# Refining a nanobody against a PepSY domain

The starting design is a nanobody that rests all three CDR loops on a PepSY domain-containing protein from Thermaceae.

Target: MGLEQALEVAQRYLEQRPEPYKAELKYKRREGWLVWEFRLGGFEVWVDAQNGRVNYLRPRPIPPHARRPHLPFQQALSLARTLVPQVEKLELKPKEGLLIWEVRGGPQEIWLDAQSGRVLRRNP

Starting nanobody: QVQLQESGGGLVQAGSSLRLACAATGSIDIILRNGWYRQAPGKQRGMVAIIYIIGSTDYADSVKGRFTISRDNAKNTVYLQMNSLKPEDTATYYCHARIQERGRGYVELTDYWGQGTQVTVSS

This is the structural model for those sequences.
């Protein structure tokens, strides 16, 4: 199940469409689940990446950095897709005095400036 | 099991206020939304007010500005403050909750309803 399909599941479960500030494909070792982990609307939601059901929802306060001006999640995702073949992580983070969208896809990690969308770093 | 218990209904004159309460008891995980619905004789049950887990609210047009839904998360109780009551507000008022319940490896949503409380507004 892809990121956008899983995000739709999370938003339908909440019956609201808050924008996420984190989406990450994760393996939950204790549970044996491959999930899309979202942080949105003051909650953390896990959508099972294999069957599309919601495994978990809990409160997660929105951090102060997510309240600062930034490119919307969908714009950041569009930019990330020009840079990696499959986006496995897109997270709004404070890094080295900047606000970034951190992108991971396969072995690549990329920092996008959260306001301009400019590539600040690429590893490797 | 979850039970919803309404309180606060009664007979009042037009222009009066009432406050309905709905307490949820039992094995409660997370309440995704609460609502108040009403049904007058000969009519279908209609939405009055909804409060969602993220804090947003919806109201029927006929009650906007007069009714306020609120929630006390610590008590698992939802309230409906009804001001400037009119005879047209006469109905049985039902509490609703959509609640997350844990299954095996998943969470699911179940709807619960109260038994209803009568509100009668005389002119």

Residues are numbered sequentially along each chain, without an antibody numbering scheme. The binder's Arg33 and Arg98 form salt bridges with target Glu15, while CDR2 lies against target Gln16 and Phe43. CDR1 and CDR3 flank the target's helical Tyr13, and CDR3 also follows its backbone at Val54 and Asn55.

All structures and outcomes here are computed predictions, plausible but untested by experiment. Each variant makes substitutions in the template, the best binder so far, and is compared with it.

1. Q100F/Y106L replaces Gln100, which hydrogen-bonds to target Tyr13, and Tyr106, which rests on target Arg53. Swapping these in is predicted to leave a much weaker binder. The model cannot place it reliably on the target. Phenylalanine cannot make glutamine's hydrogen bond, but either substitution could be responsible.

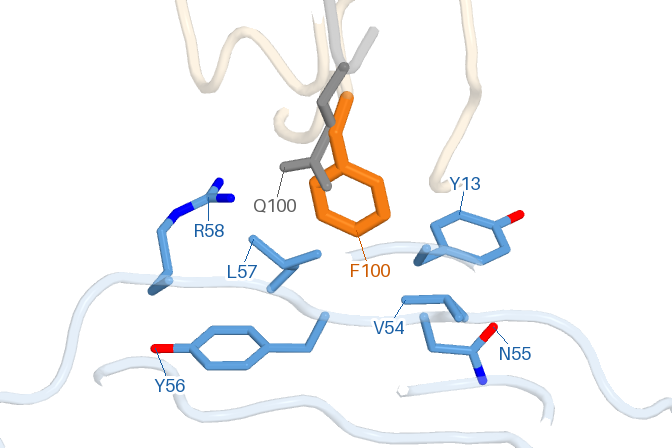
Q100F near target Tyr13 and Leu57, with the old side chain gray, the new one orange and target residues blue. Throughout, dashed lines are the polar contacts of just the one model drawn; the description keeps to bonds found in a majority of the models.

2. I54S changes a CDR2 isoleucine lying against target Gln16 and Phe43. Introduced into the template, it produces a predicted loss in binding. Serine only grazes Gln16 and no longer reaches Phe43, suggesting that this spot needs more nonpolar bulk.

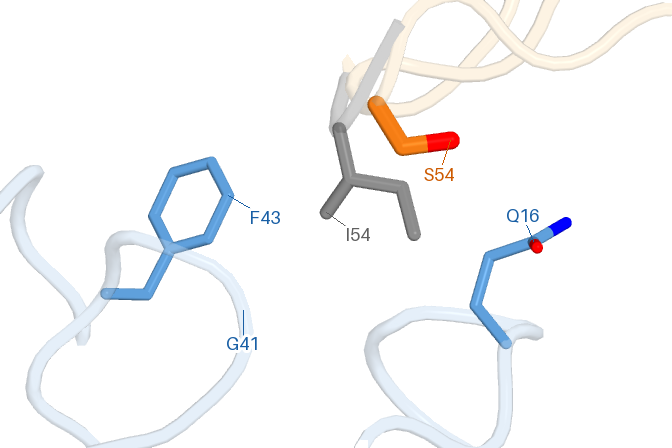
I54S beside target Gln16, Gly41 and Phe43.

3. Y52F/Y106N alters Tyr52, which contacts target Glu15 and Gln16, and Tyr106, beside target Arg53. The change decreases predicted affinity. Phe52 keeps its neighbors, but Asn106 makes only glancing contact, and binder Gly105 loses its backbone hydrogen bond to target Asn55. A loosened CDR3 may be the cause, though the missing hydroxyl at 52 could also matter.

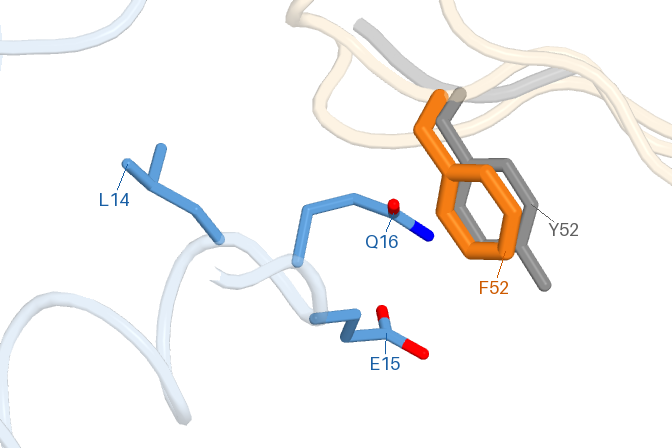
Y52F beside target Leu14, Glu15 and Gln16.

4. Y106S alone removes the ring resting on target Arg53. This is expected to leave a far weaker binder. Serine hydrogen-bonds to Arg53, but CDR3 loses its backbone bonds to target Val54 and Asn55. In this template, the ring may help seat the loop.

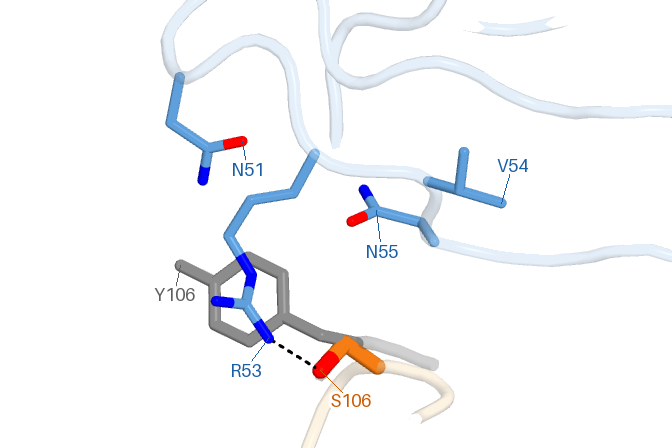
Y106S with target Arg53, Val54 and Asn55.

5. Q100Y/Y106L/L109A replaces Gln100 and Leu109, both touching target Tyr13, and Tyr106, against target Arg53. Together they produce a large predicted loss in binding. No dependable bound structure emerges, so the blame cannot be divided.

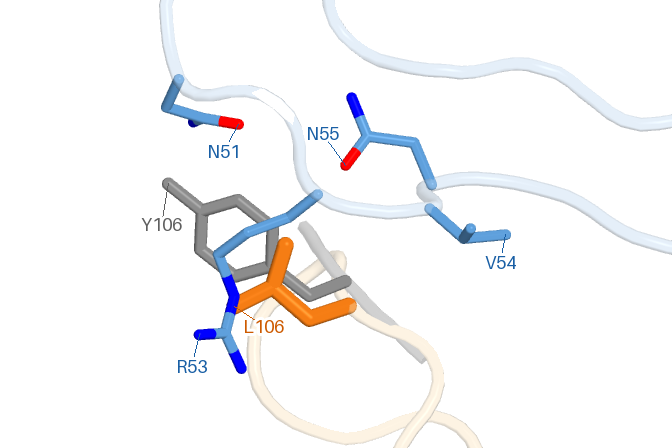
Y106L near target Arg53, Val54 and Asn55.

6. I54F/L109M changes Ile54, against target Gln16 and Phe43, and Leu109, against target Tyr13. The pair lowers computed affinity. Met109 stays on Tyr13 and Phe54 additionally reaches target Leu14, Pro18 and Gly41, while binder Val107 leaves target Asn55. The rigid ring may fit awkwardly despite touching more, but its effect is not separated from methionine's.

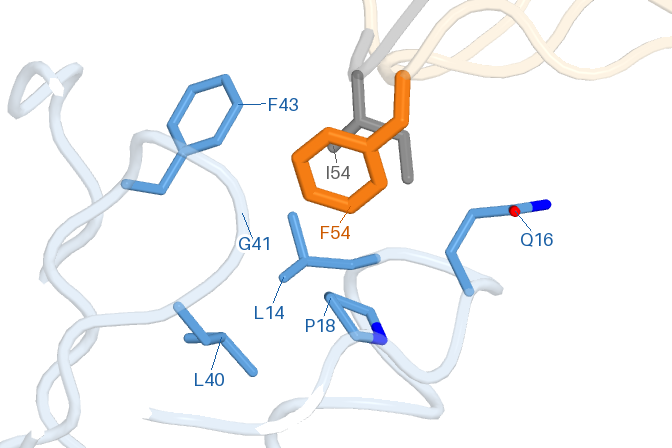
I54F among target Leu14, Gln16, Pro18, Gly41 and Phe43.

7. S56N replaces a serine that hydrogen-bonds to target Gln16. The result is predicted to bind about equally well. Asparagine keeps a hydrogen bond and adds some packing there, apparently doing much the same job.

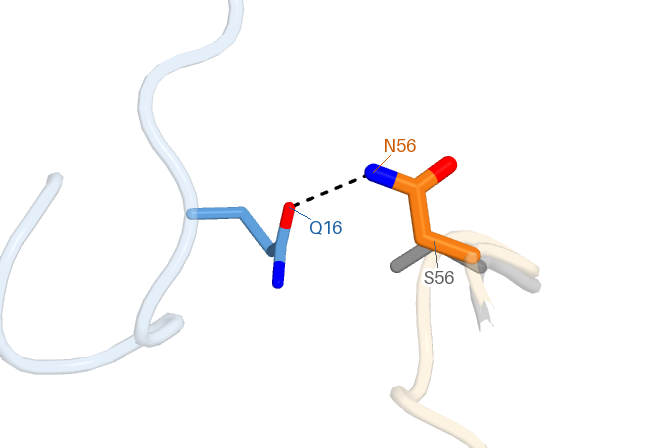
S56N beside target Gln16.

8. I54L moves the branch point of the side chain touching target Gln16 and Phe43. It produces a predicted gain in binding and becomes the template. Leucine keeps both neighbors, reaches target Pro18 and Gly41, and makes a backbone hydrogen bond to Gln16. Its shape probably suits this hollow, enough to outweigh CDR3 losing its backbone bonds to target Val54 and Asn55.

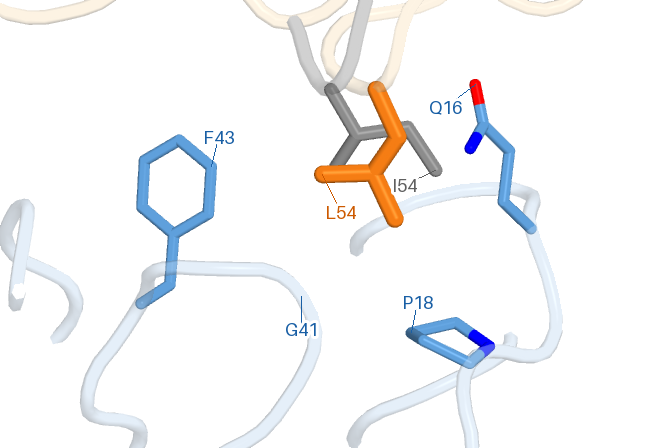
I54L among target Gln16, Pro18, Gly41 and Phe43.

9. G103V/Y106G changes Gly103, which has no lasting target contact, and Tyr106, now against target Arg53 and Asn55. Predicted affinity is essentially unaltered. Val103 also stays clear, and Gly106 just brushes target Trp33 and Asn55. Perhaps the ring matters less with those CDR3 backbone bonds already gone, or Val103 compensates.

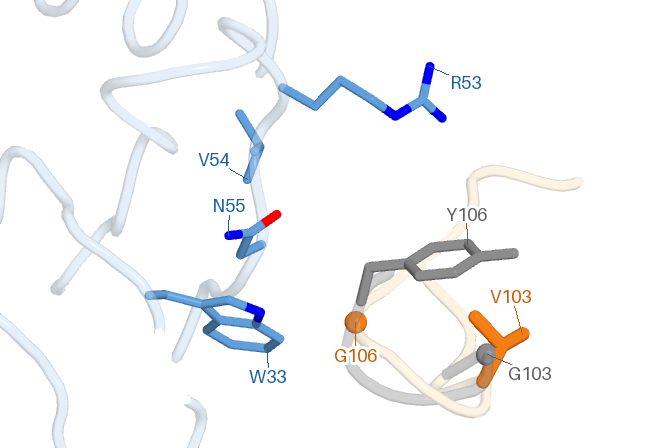
G103V/Y106G near target Trp33, Arg53 and Asn55.

10. Y52R/I53L/V107L replaces Tyr52 (on target Glu15 and Gln16), Ile53 (on target Phe43) and Val107 (on target Tyr13 and Val54). Swapping these in gives a stronger predicted binder, the new template. Arg52 hydrogen-bonds to the Glu15 backbone, bringing positive charge to an acidic spot. Leu53 stays on Phe43, and Leu107 lies along target Val54, Asn55 and Tyr56. Binder Asp29 also gains a salt bridge to target Arg58, and binder Gly55 a backbone bond to Gln16. Any of the substitutions could contribute.

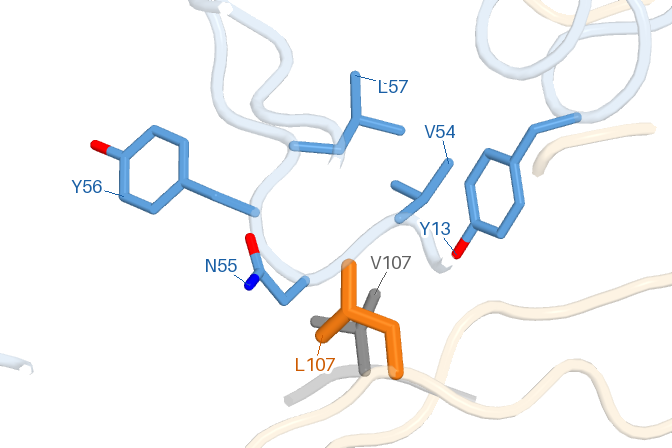
V107L with target Tyr13, Val54, Asn55 and Tyr56.

11. L54W/Q100F puts rings in place of Leu54, nestled between target Gln16 and Phe43, and Gln100, which bonds to target Tyr13 and touches target Leu57. The modelled loss in binding is large, and no trustworthy pose is found. Tryptophan may overfill the hollow, while phenylalanine again forfeits a hydrogen bond.

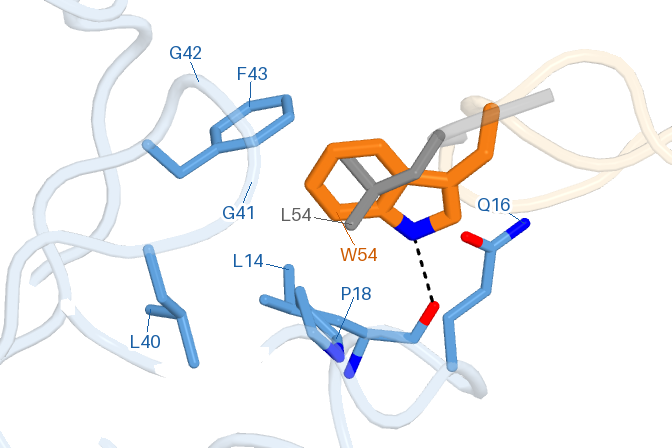
L54W near target Gln16, Pro18, Gly41 and Phe43.

12. L32K/L107N makes polar residues of Leu32, against target Tyr13, and Leu107, along target Val54 to Tyr56. The change sharply decreases predicted affinity. Lys32 and Asn107 hydrogen-bond to the backbones of Tyr13 and Val54, respectively, but the packing along the strand and binder Asp29's salt bridge disappear. The new bonds probably cannot repay the lost nonpolar contact.

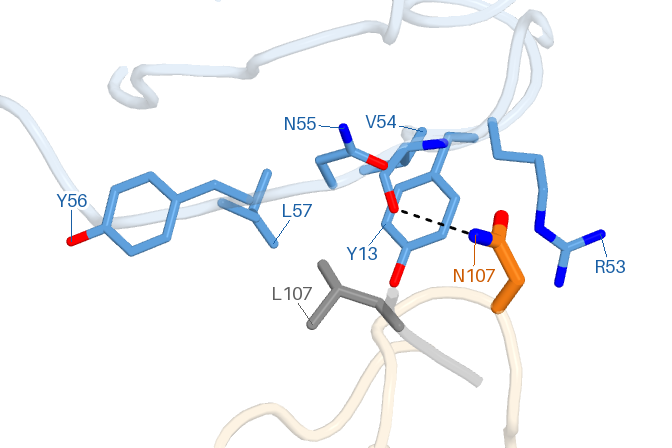
L107N with target Arg53, Val54, Asn55 and Tyr56.

13. L53V/Q100I/Y106D changes Leu53 (on target Phe43), Gln100 (on target Tyr13 and Leu57) and Tyr106 (now only skimming target Arg53 and Asn55). This is expected to leave a much weaker binder. Val53 retains Phe43, Asp106 makes no sustained contact, and Ile100 keeps Leu57 but loses the Tyr13 hydrogen bond. That bond is a recurring suspect, though never tested alone.

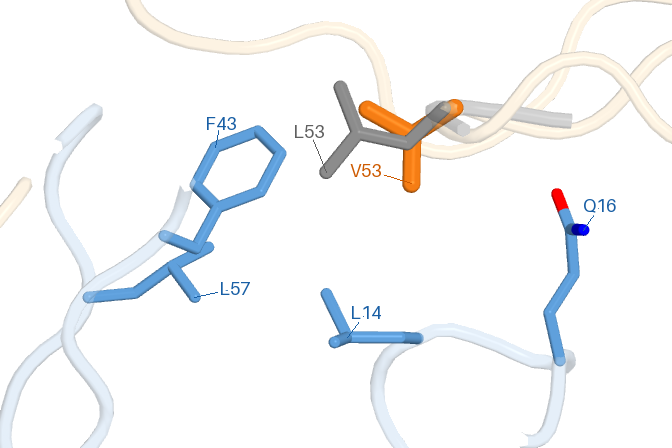
L53V near target Leu14, Phe43 and Leu57.

14. L32I/Y106L/L109Y replaces both leucines touching target Tyr13, plus the lightly engaged Tyr106. Introduced together, they produce a steep predicted drop in binding. Leu106 remains peripheral, Ile32 shifts to target Glu15, and Tyr109 finds no stable partner. Uncovering Tyr13 is the likely cost.

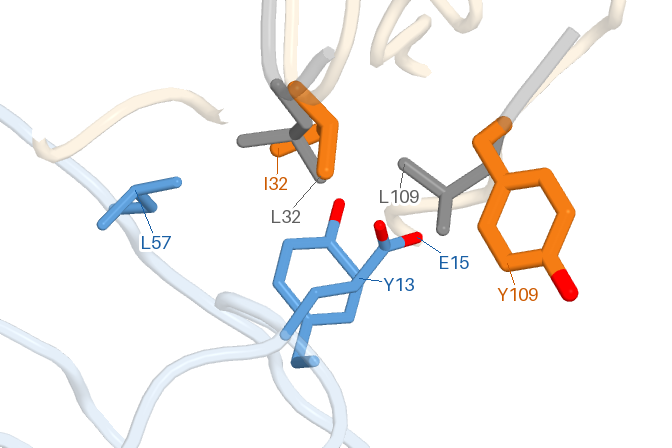
L32I/L109Y around target Tyr13 and Glu15.

15. S56A/R98K alters Ser56, against target Gln16, and Arg98, paired with target Glu15. Computed affinity hardly changes, and the template stays. Lysine preserves the salt bridge, and alanine touches Gln16 and bonds to it through the backbone, so both roles seem covered.

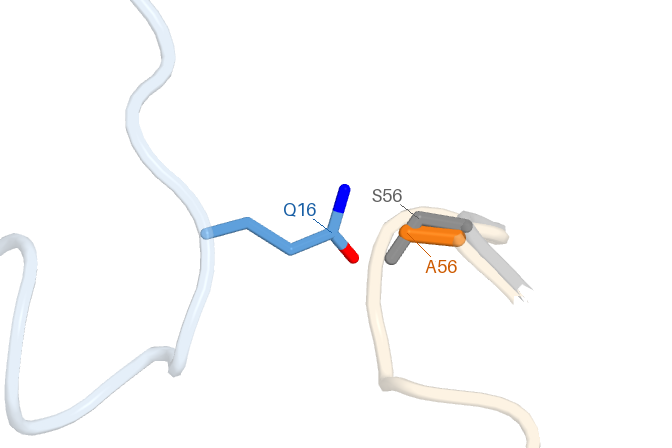
S56A next to target Gln16.

16. R98K/L109V combines the same swap at Arg98, partner of target Glu15, with a shortening of Leu109, on target Tyr13. This yields a stronger predicted binder and becomes the template. Both contacts persist, and binder Ser56 gains a backbone bond to target Gln16. Since R98K brought no gain alongside S56A, valine may be the helpful part, but the contacts do not show why.

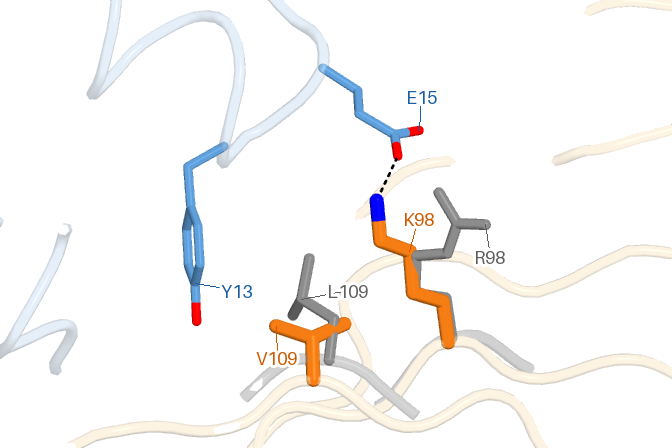
R98K/L109V with target Glu15 and Tyr13.

17. S56A, now alone, removes a hydroxyl that hydrogen-bonds to target Gln16. It produces no net change in predicted binding and is not kept. Alanine retains the backbone bond and the packing, suggesting that the hydroxyl is dispensable.

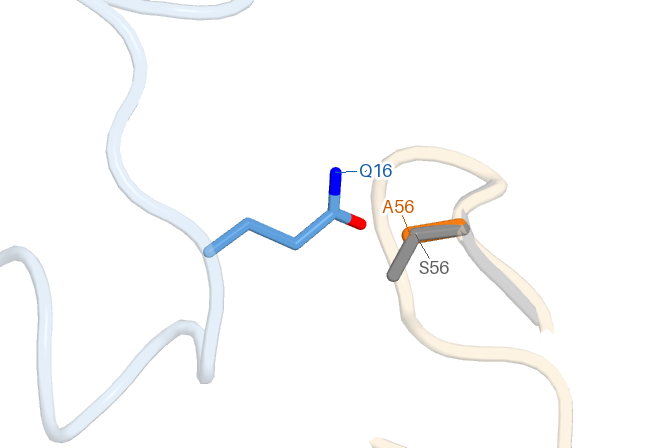
S56A and target Gln16.

18. I30A/L32W/G55R changes Ile30 (on target Leu57), Leu32 (on target Tyr13) and Gly55 (backbone-bonded to target Gln16). Predicted affinity falls greatly, and the model settles on no convincing complex. Lost packing at 30 or crowding at 32 or 55 could each explain it.

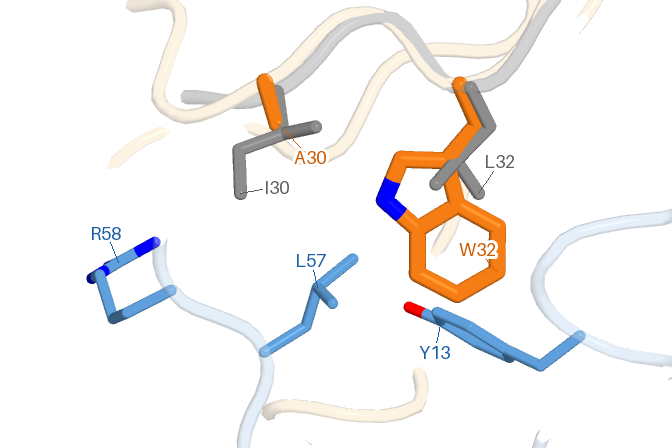
I30A/L32W laid onto the template's pose, near target Tyr13, Leu57 and Arg58.

The best design overall is variant 16, which carries Y52R/I53L/I54L/R98K/V107L/L109V. It is predicted to bind far better than the starting nanobody, with a confidently modelled interface.

Final nanobody: QVQLQESGGGLVQAGSSLRLACAATGSIDIILRNGWYRQAPGKQRGMVAIIRLLGSTDYADSVKGRFTISRDNAKNTVYLQMNSLKPEDTATYYCHAKIQERGRGYLEVTDYWGQGTQVTVSS

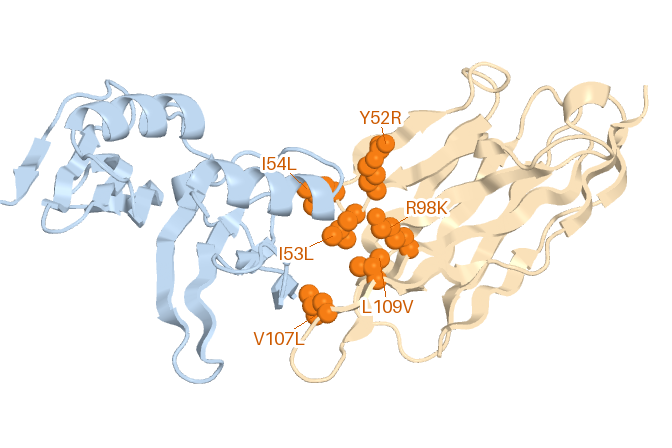
The final complex, with the target pale blue, the binder pale orange and side chains that differ from the start as orange spheres.

The predictions favor positive charge around target Glu15, supplied by binder Arg33, Arg52 and Lys98, and an acidic Asp29 facing target Arg58. They also favor moderate aliphatic side chains: binder Leu32 and Val109 on target Tyr13, Ile30 on target Leu57, Leu53 on target Phe43, and Leu107 along target Val54 to Tyr56. The clearest single preference is leucine at binder position 54, in the hollow formed by target Gln16, Pro18, Gly41 and Phe43.

Binder Gln100 looks worth keeping for its bond to target Tyr13, since every variant replacing it fares far worse, though always with other substitutions. Position 56 tolerates serine, asparagine or alanine, while the value of Tyr106 seems to depend on its context. The predictions argue against serine at 54 and, less directly, against large rings at 32, 54 or 109 and polar replacements for the leucines at 32 and 107.